Engineer: The target is an HTH marR-type domain-containing protein, with this sequence: MRWLSERELRTWQGFLTAATVLTRLVEQQLKEEAGLSHPQYEVLVRLSAAPGGELRMTELAEVAVTSKSGLTYQVGQLEKAGLVRRKSCPSDVRGVVAALTDEGWRKLREVAPGHAELVRRHFVDGLSERQFAALSDGVDALAARLAPQEP

The starting design is a 65-residue minibinder: MSVEERKRIIRKILRMLIALMALLAIMYKTFKEEGAPGEEIESVKRHFEAAVRLAKRLRKELKSL

This is the structural model for those sequences.
Amino acid sequence: MRWLSERELRTWQGFLTAATVLTRLVEQQLKEEAGLSHPQYEVLVRLSAAPGGELRMTELAEVAVTSKSGLTYQVGQLEKAGLVRRKSCPSDVRGVVAALTDEGWRKLREVAPGHAELVRRHFVDGLSERQFAALSDGVDALAARLAPQEP
Amino acid sequence: MSVEERKRIIRKILRMLIALMALLAIMYKTFKEEGAPGEEIESVKRHFEAAVRLAKRLRKELKSL
């Protein structure tokens, strides 16, 4: 077994530190700018990616990270906030469709670009072009090596 | 490390992925509306789909804990 060198240890620890700090900044920005819980924001994001900005509740439950019971609660809160509306499914009287409202779309367009600004300020702009290119090459190699292989 | 600590870490990563997915979704819609080159639109779509796949794997891991 070979121990990590001083440089390898420093780089690994620096990576973990940077990831931890960046994660905290993202969570803080979403809380401050969206005024929504993480599950609520996820619902808006999932609906925005769907045709017409809407999904059946069963379809939303298939893609969302939030549990099925938690999802129903969060959609209800978003509806009270005017960001989502629920309606009957025309083809299935028992089906419920969740849809983004115009205000829901405006909320996403207001908040989502802030993530790019955060990444630029705290990740990209802290590095020279040469440093970022080297980091990019390294990350690409690691991502390819660590990607799950389909058996 | 406890099960609860592992769950907390996974949830933090998922929050990062959701933020990235939101950005990519808005980029995709904007690029289409502005008539960006098809290659640029397809690139955004590929990145979005990759983020979705990773989030799905992490969600499975979270549920198995």
């Amino acid at each position: 077994m070979r121990w990590l060198s001083e440089r390898e240890l420093r780089t690994w620890q620096g990576f973990l530190t940077a990831a931890t700090v960046l994660t905290r900044l993202v969570e803080q920005q979403l809380k401050e700018e969206a005024g929504l819980s993480h599950p609520q924001y996820e619902v808006l994001v999932r609906l925005s990616a769907a045709p017409g900005g809407e999904l059946r509740m069963t379809e939303l439950a298939e893609v969302a990270v939030t549990s099925k019971s938690g999802l129903t609660y969060q959609v209800g809160q978003l509806e009270k906030a005017g960001l989502v509306r629920r309606k009957s499914c025309p083809s299935d009287v028992r089906g419920v469709v969740a849809a983004l409202t115009d205000e829901g779309w405006r909320k996403l367009r207001e908040v989502a670009p802030g993530h790019a600004e955060l990444v630029r300020r705290h990740f990209v702009d802290g590095l020279s072009e040469r440093q970022f290119a080297a980091l990019s090459d390294g990350v690409d190699a690691l991502a390819a090596r660590l990607a799950p292989q389909e058996p | 490390m406890s099960v609860e600590e592992r769950k907390r870490i996974i949830r933090k990563i998922l929050r990062m992925l959701i933020a990235l997915m939101a950005l990519l979704a808005i980029m995709y819609k904007t690029f289409k509306e502005e008539g960006a080159p098809g290659e640029e639109i397809e690139s955004v779509k590929r990145h979005f789909e990759a983020a979705v796949r990773l989030a799905k794997r992490l969600r499975k891991e979270l549920k198995s804990l």

How does it sit?

Analyst: All structures and outcomes here are computed rather than measured, so real binding may differ. The binder's first helix supplies most of the interface. Its Met16, Ile18, Ala19, Ala22, Leu23 and Ile26 lie against target helices, flanked by salt bridges from Arg15 to target Glu27 and from Glu33 to target Arg109. The second helix reaches target Ala49 and the target loop at Ala64 and Val65.

Engineer: What does Lys56 to Asn do in the binder's second helix?

Analyst: Lys56 has no steady partner on the target. The mutation is predicted to improve binding greatly. Asn56 hydrogen-bonds to target Arg46, while binder Arg59 gains a salt bridge to target Glu42 and binder Lys63 bonds to the target backbone. Removing a positive charge near an arginine probably helps. This mutant becomes the parent sequence.

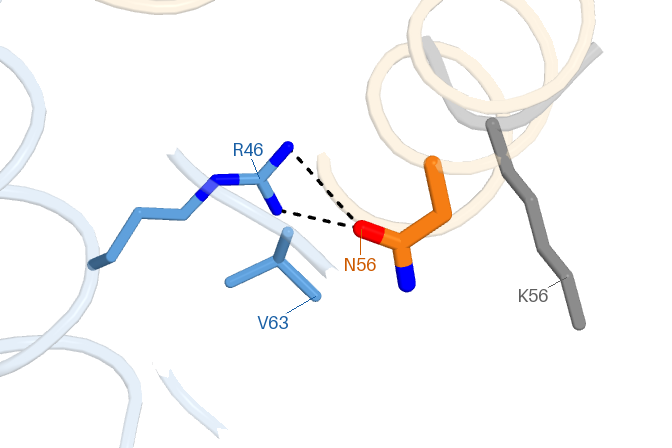
Lys56 to Asn near target Arg46 and Val63, with the old side chain gray, the new one orange and target residues blue. These views use one predicted model apiece and draw its polar contacts as dashes; the description keeps to bonds found in a majority of the models.

Engineer: And Glu33 to Met, in the first helix?

Analyst: Glu33 pairs with target Arg109. Predicted affinity is about the same, so the parent sequence stays. Methionine finds no lasting contact, and binder Thr30 loses its hydrogen bond to that arginine, suggesting both polar links are dispensable.

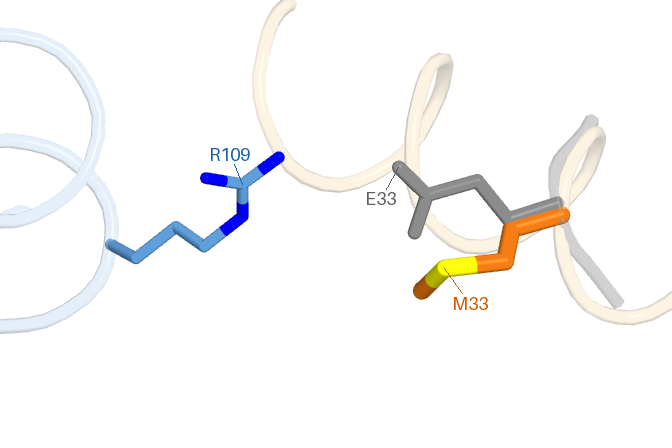
Glu33 to Met beside target Arg109.

Engineer: What about Met21 to Trp?

Analyst: Met21, in the first helix, rests against target Val45 and Arg46. Predicted binding is far weaker. Tryptophan keeps both and reaches target Ala49, but binder Thr30 and Lys63 each lose a hydrogen bond. The bulky ring may shift how the binder sits.

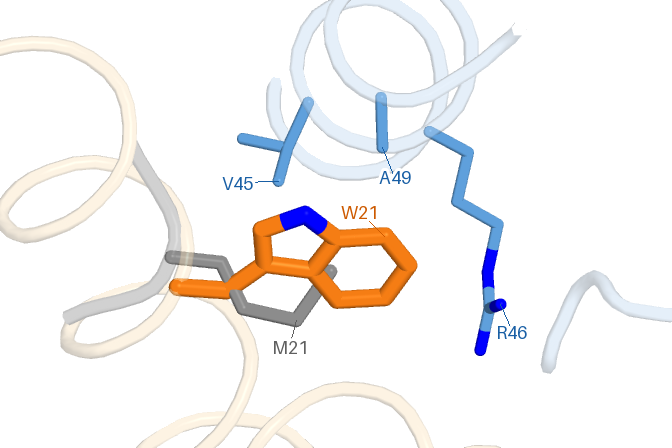
Met21 to Trp with target Val45, Arg46 and Ala49.

Engineer: How do Leu20 to Val, Met21 to Leu and Arg59 to Lys fare together?

Analyst: Leu20 grazes target His115, Met21 meets target Val45 and Arg46, and Arg59 bonds to target Glu42 and the backbone of target Val63 and Ala64. Predicted affinity decreases sharply. The mutant cannot be placed reliably on the target, so there are no contacts to explain why.

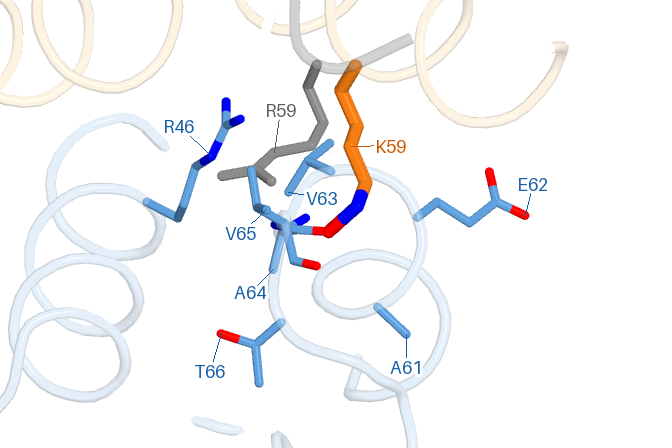
Arg59 to Lys near target Arg46 and Ala61 through Thr66.

Engineer: Take Met21 to Thr, Ala55 to Trp and Lys63 to Asp.

Analyst: Met21 touches target Val45 and Arg46, Ala55 brushes that arginine, and Lys63 bonds to the backbone of target Ala61, Glu62 and Val65. The set is predicted to impair binding severely. Trp55 reaches target Glu42, Val45 and Arg46, but Thr21 keeps only the valine, Asp63 holds nothing, and binder Arg59 loses its salt bridge. Crowding and lost bonds could both contribute.

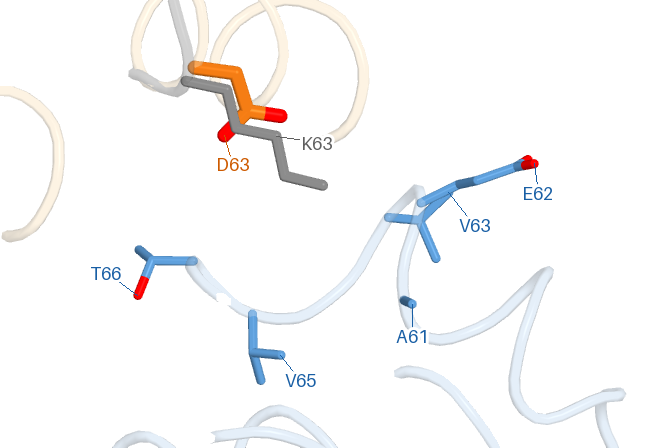
Lys63 to Asp near target Ala61, Glu62 and Val65.

Engineer: What of Met21 to Ile, Phe48 to Leu and Arg59 to Asp?

Analyst: Met21 lies on target Val45 and Arg46, Phe48 on target Ala49, and Arg59 pairs with target Glu42. Predicted binding is essentially unchanged, and none is carried forward. Ile21 keeps the valine, Leu48 hardly reaches the alanine, and binder Ala25 meets target Ser48. Asp59 pairs with target Arg46 but sits near the negative target Glu42, so gains and losses may cancel.

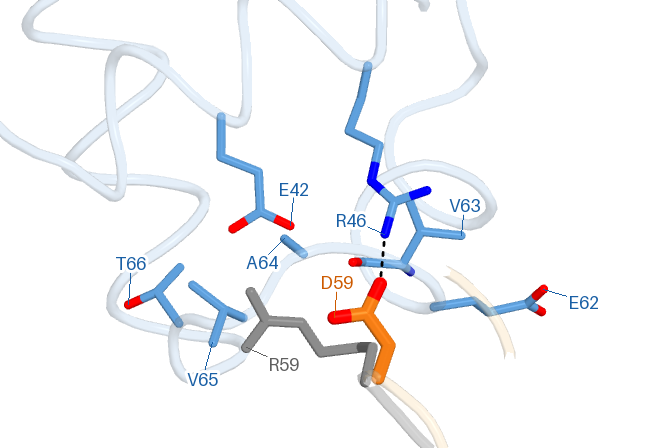
Arg59 to Asp with target Glu42, Arg46 and Val63.

Engineer: And Arg15 to Leu, Ala22 to Leu and Phe48 to Tyr?

Analyst: Arg15 pairs with target Glu27 and touches target His38, Ala22 faces target Tyr41 and Val45, and Phe48 meets target Ala49. Predicted binding is much weaker. Leu15 adds target Leu30 and Tyr41, Leu22 adds target Leu108, Val111 and Ala112, and Tyr48 keeps the same partner. Salt bridges to target Glu27 and Glu42 disappear, so the added contact may reflect crowding more than fit.

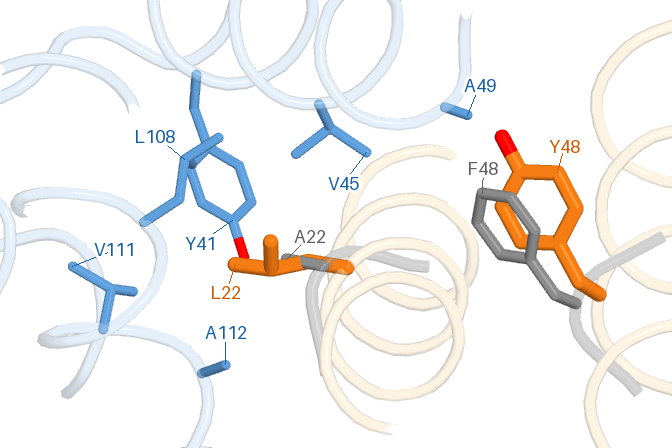
Ala22 to Leu and Phe48 to Tyr with target Tyr41, Val45, Ala49 and Leu108.

Engineer: What does Arg59 to Ala do alone?

Analyst: Arg59 links the second helix to target Glu42, Val63 and Ala64. Predicted affinity holds level, and the parent sequence stands. Alanine only skims the target, but binder Leu62 now meets target Val65 and binder Lys63 bonds to the backbone of target Ala64. These neighbours seem able to compensate.

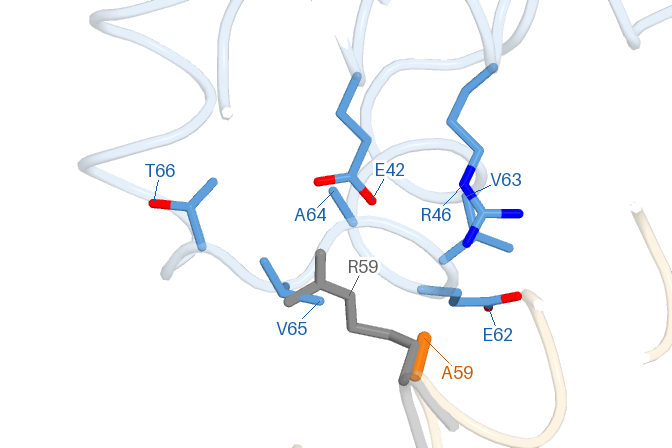
Arg59 to Ala with target Glu42, Arg46, Val63 and Val65.

Engineer: How about Lys12 to Phe?

Analyst: Lys12, in the first helix, leans on target Thr23. The mutation is predicted to impair binding greatly. Phenylalanine touches the same threonine, while binder Arg15 loses close packing with target Glu27, and binder Met21 with target Arg46. The ring may nudge the helix, though its own contact explains little.

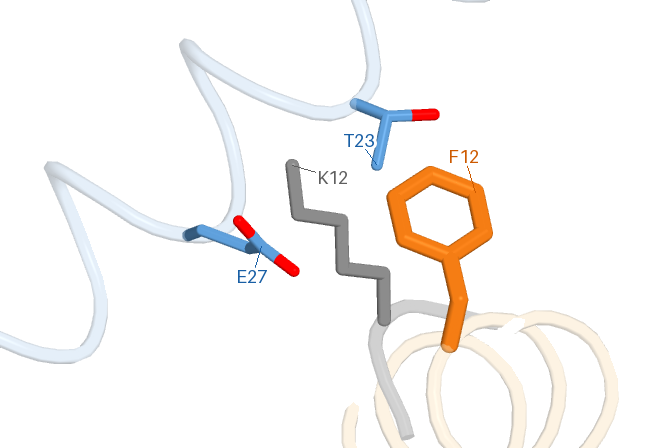
Lys12 to Phe beside target Thr23 and Glu27.

Engineer: Consider Ile26 to Leu, Asn56 to Ser and Lys63 to Ser.

Analyst: Ile26 nestles among target Leu108, Arg109 and Ala112, Asn56 bonds to target Arg46, and Lys63 to the target backbone. Predicted affinity decreases steeply. Leu26 contacts target Arg109 and Pro113, neither serine holds a partner, and binder Thr30 and Glu33 release that arginine. Altered shape and shorter polar side chains are both plausible causes.

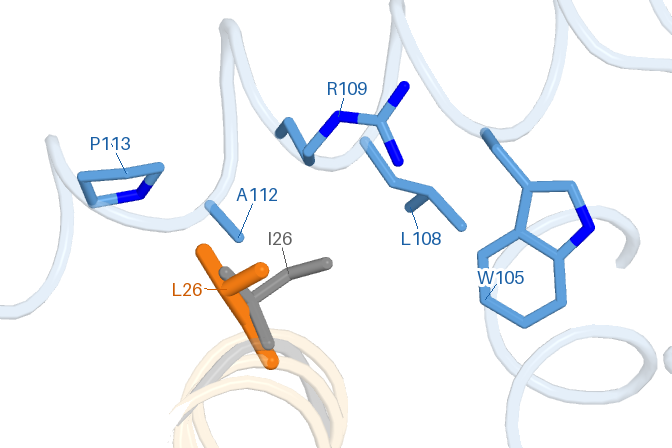
Ile26 to Leu among target Leu108, Arg109, Ala112 and Pro113.

Engineer: What happens with Lys12 to Arg, Ala19 to Phe and Ile26 to Val?

Analyst: Lys12 touches target Thr23, Ala19 target His115, and Ile26 target Leu108, Arg109 and Ala112. Predicted binding is weaker. Val26 keeps those partners and Arg12 only brushes the threonine, while Phe19 turns to target Val26, Glu27, Leu30, His38 and Tyr41. The ring may be too large there, but this mutant does not isolate it.

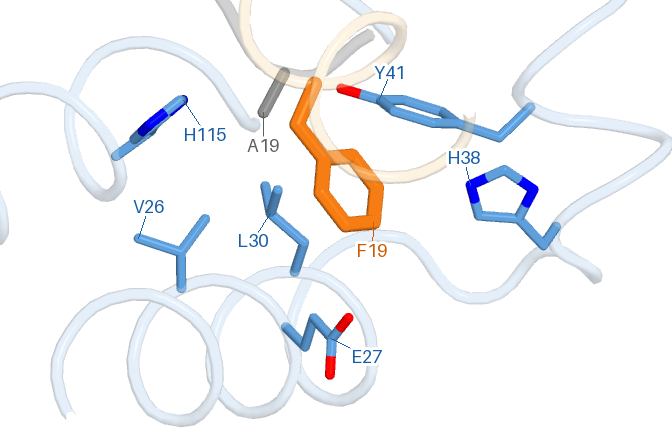
Ala19 to Phe with target Val26, Glu27, Leu30, His38, Tyr41 and His115.

Engineer: And Glu33 to Asp, Asn56 to Asp and Arg57 to Gly?

Analyst: Glu33 pairs with target Arg109, Asn56 bonds to target Arg46, and Arg57 touches target Pro148 while pairing with target Glu150. Predicted binding is far weaker. Asp56 forms a salt bridge with target Arg46, but Asp33 and Gly57 lose their partners, and binder Arg59 parts from target Glu42. Glycine may also loosen the second helix.

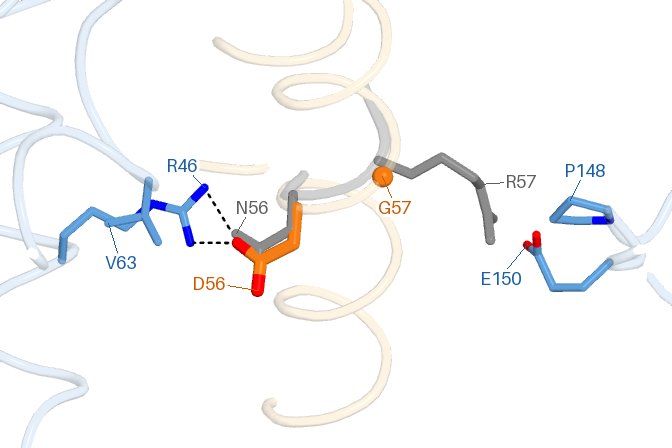
Asn56 to Asp and Arg57 to Gly with target Arg46, Val63, Pro148 and Glu150.

Engineer: What about Leu14 to Ile, Met21 to Ile and Arg59 to Val?

Analyst: Leu14 has no stable contact in the parent sequence, Met21 meets target Val45 and Arg46, and Arg59 holds target Glu42, Val63 and Ala64. Predicted affinity increases, making this the new parent sequence. Ile14, Ile21 and Val59 settle against target Val65, Val45 and Val63 respectively, and binder Leu62 also reaches target Val65. Compact nonpolar side chains plausibly suit these valines, though no single mutation can take the credit.

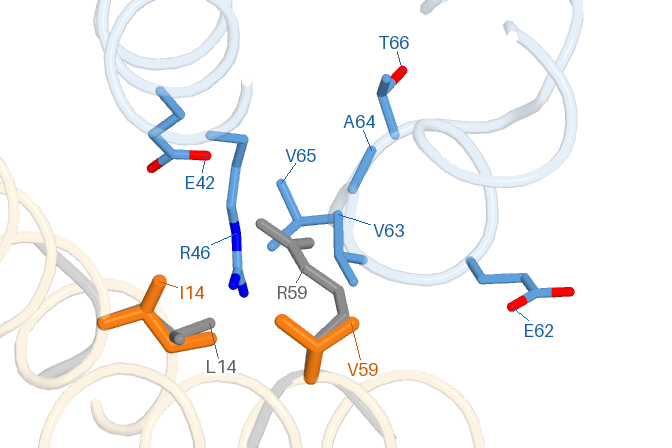
Arg59 to Val and Leu14 to Ile with target Glu42, Val63 and Val65.

Engineer: How does Arg15 to Lys compare with that?

Analyst: Arg15 pairs with target Glu27 and lies along target His38. Predicted binding is much the same, so arginine stays. Lysine reproduces both contacts, suggesting that either long, positive side chain serves.

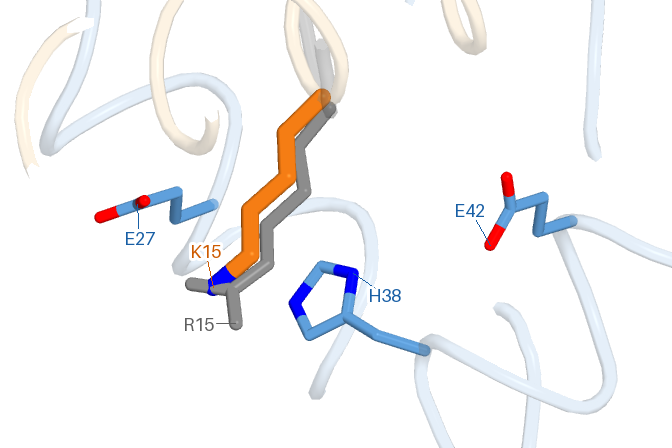
Arg15 to Lys with target Glu27, His38 and Glu42.

Engineer: And Ala19 to Leu?

Analyst: Ala19 sits against target His115. The mutation is predicted to impair binding. Leucine instead meets target Val26, Glu27 and Tyr41, while binder Met16 loses that valine and binder Ile18 that tyrosine. As with the phenylalanine mutant, the likely lesson is that this position has little room.

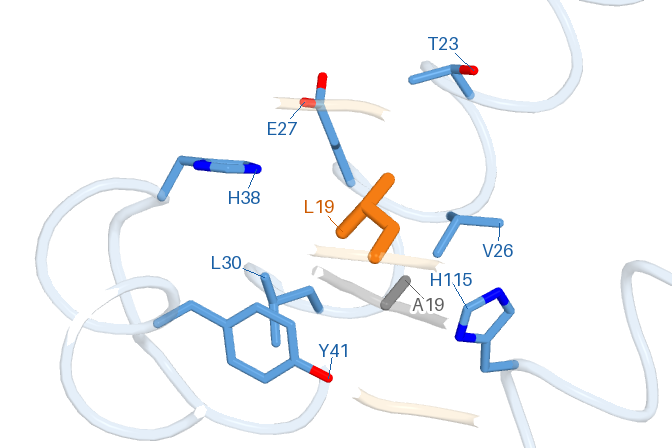
Ala19 to Leu with target Val26, Glu27, Tyr41 and His115.

Engineer: What does Lys29 to Ala do?

Analyst: Lys29, in the first helix, rests on target Trp105, close to the positive target Arg109. Predicted affinity hardly moves, and the parent sequence is kept. Alanine only grazes the arginine, so relief from repulsion may offset the lost packing.

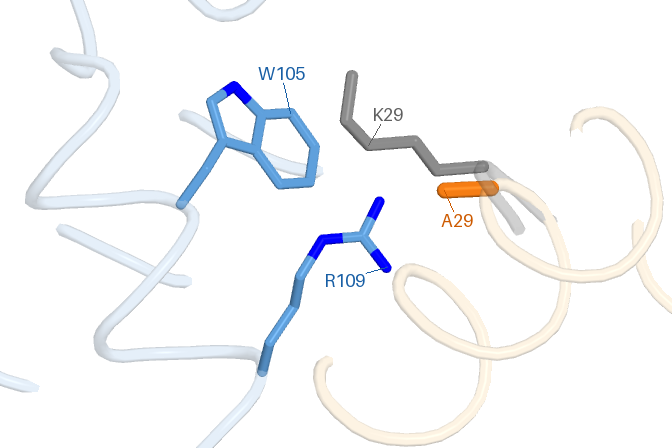
Lys29 to Ala beside target Trp105 and Arg109.

Engineer: Take Ile26 to Trp, Ala55 to Thr and Lys63 to Ile.

Analyst: Ile26 contacts target Leu108, Arg109 and Ala112, Ala55 skims target Arg46, and Lys63 bonds to the backbone of target Ala61 and Ala64. Predicted affinity decreases greatly. Trp26 trades target Leu108 for Pro113, and binder Lys29 and Glu33 lose their holds on target Trp105 and Arg109. Thr55 changes little, and Ile63 lacks the backbone bonds. Bulk at 26 or those missing bonds could be responsible.

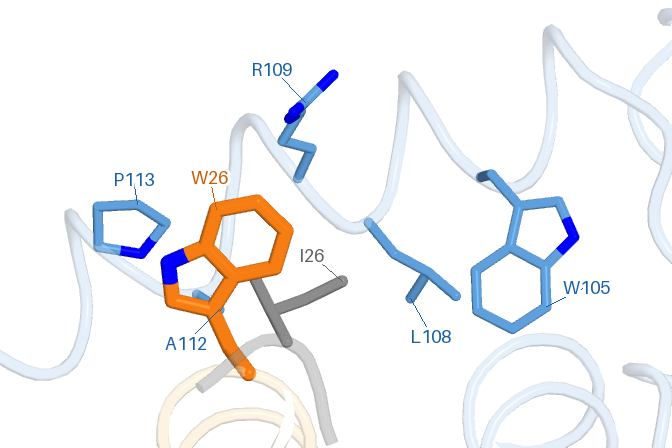
Ile26 to Trp among target Trp105, Leu108, Arg109, Ala112 and Pro113.

Engineer: How about Lys12 to Met?

Analyst: In this parent sequence, Lys12 lightly touches target Thr23 and Glu27. Predicted binding is about equal, so lysine remains. Methionine lies against the threonine without disturbing other contacts, perhaps because it can flex where phenylalanine cannot.

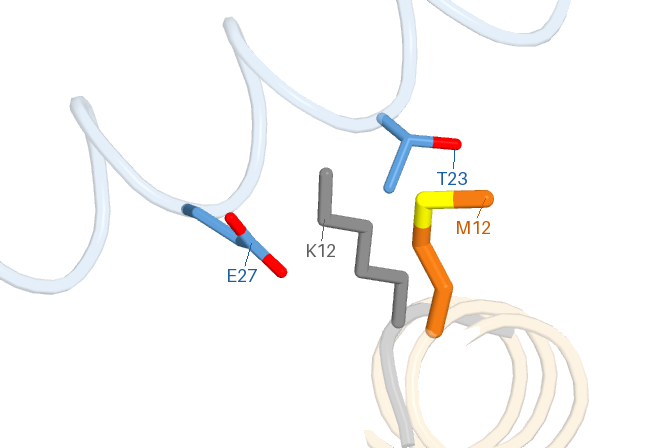
Lys12 to Met beside target Thr23 and Glu27.

Engineer: And Phe48 to Leu by itself?

Analyst: Phe48, in the second helix, presses on target Ala49. Predicted binding is stronger, and the mutant becomes the parent sequence. Leucine scarcely reaches that alanine, but binder Ala25 gains contact with target Ser48, as in the earlier mutant carrying Leu48. The smaller side chain may let the first helix settle closer, a benefit perhaps masked there by the accompanying mutations.

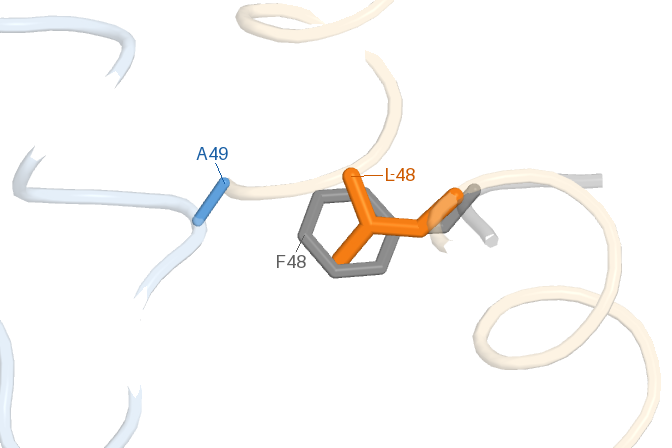
Phe48 to Leu beside target Ala49.

Engineer: Which design ranks highest overall?

Analyst: That one, with predicted binding far stronger than the start. It carries Leu14 to Ile, Met21 to Ile, Phe48 to Leu, Lys56 to Asn and Arg59 to Val: MSVEERKRIIRKIIRMLIALIALLAIMYKTFKEEGAPGEEIESVKRHLEAAVRLANRLVKELKSL

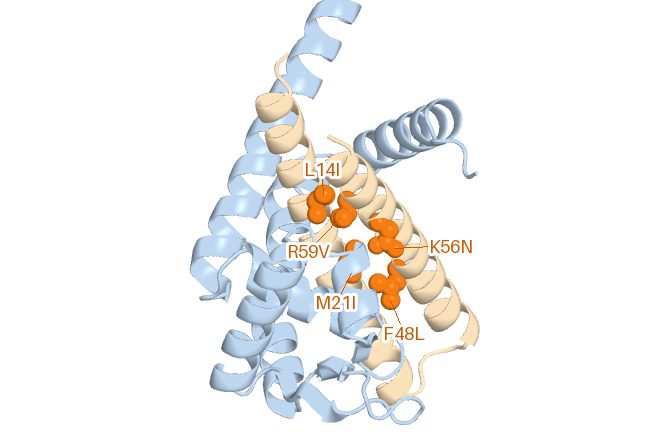
The final complex, with the target pale blue, the binder pale orange and side chains that differ from the start as orange spheres.

Engineer: So what does this target want from a binder?

Analyst: The predictions favor a closely fitting nonpolar face on the first helix. Binder Met16, Ile18 and Leu23 contribute to it, though none is varied here. Alanine suits position 19, and, on evidence from combined mutations only, alanine suits 22 and isoleucine suits 14, 21 and 26. Either arginine or lysine at 15 can pair with target Glu27.

On the second helix, they favor asparagine at 56 facing target Arg46, leucine at 48, and probably valine at 59 and a lysine at 63 that reaches the target backbone. The charges at binder positions 12, 29, 33 and 59 each appear dispensable. The predictions argue against lysine at 56, phenylalanine at 12, tryptophan at 21 and larger side chains at 19, even where the added bulk touches more of the target.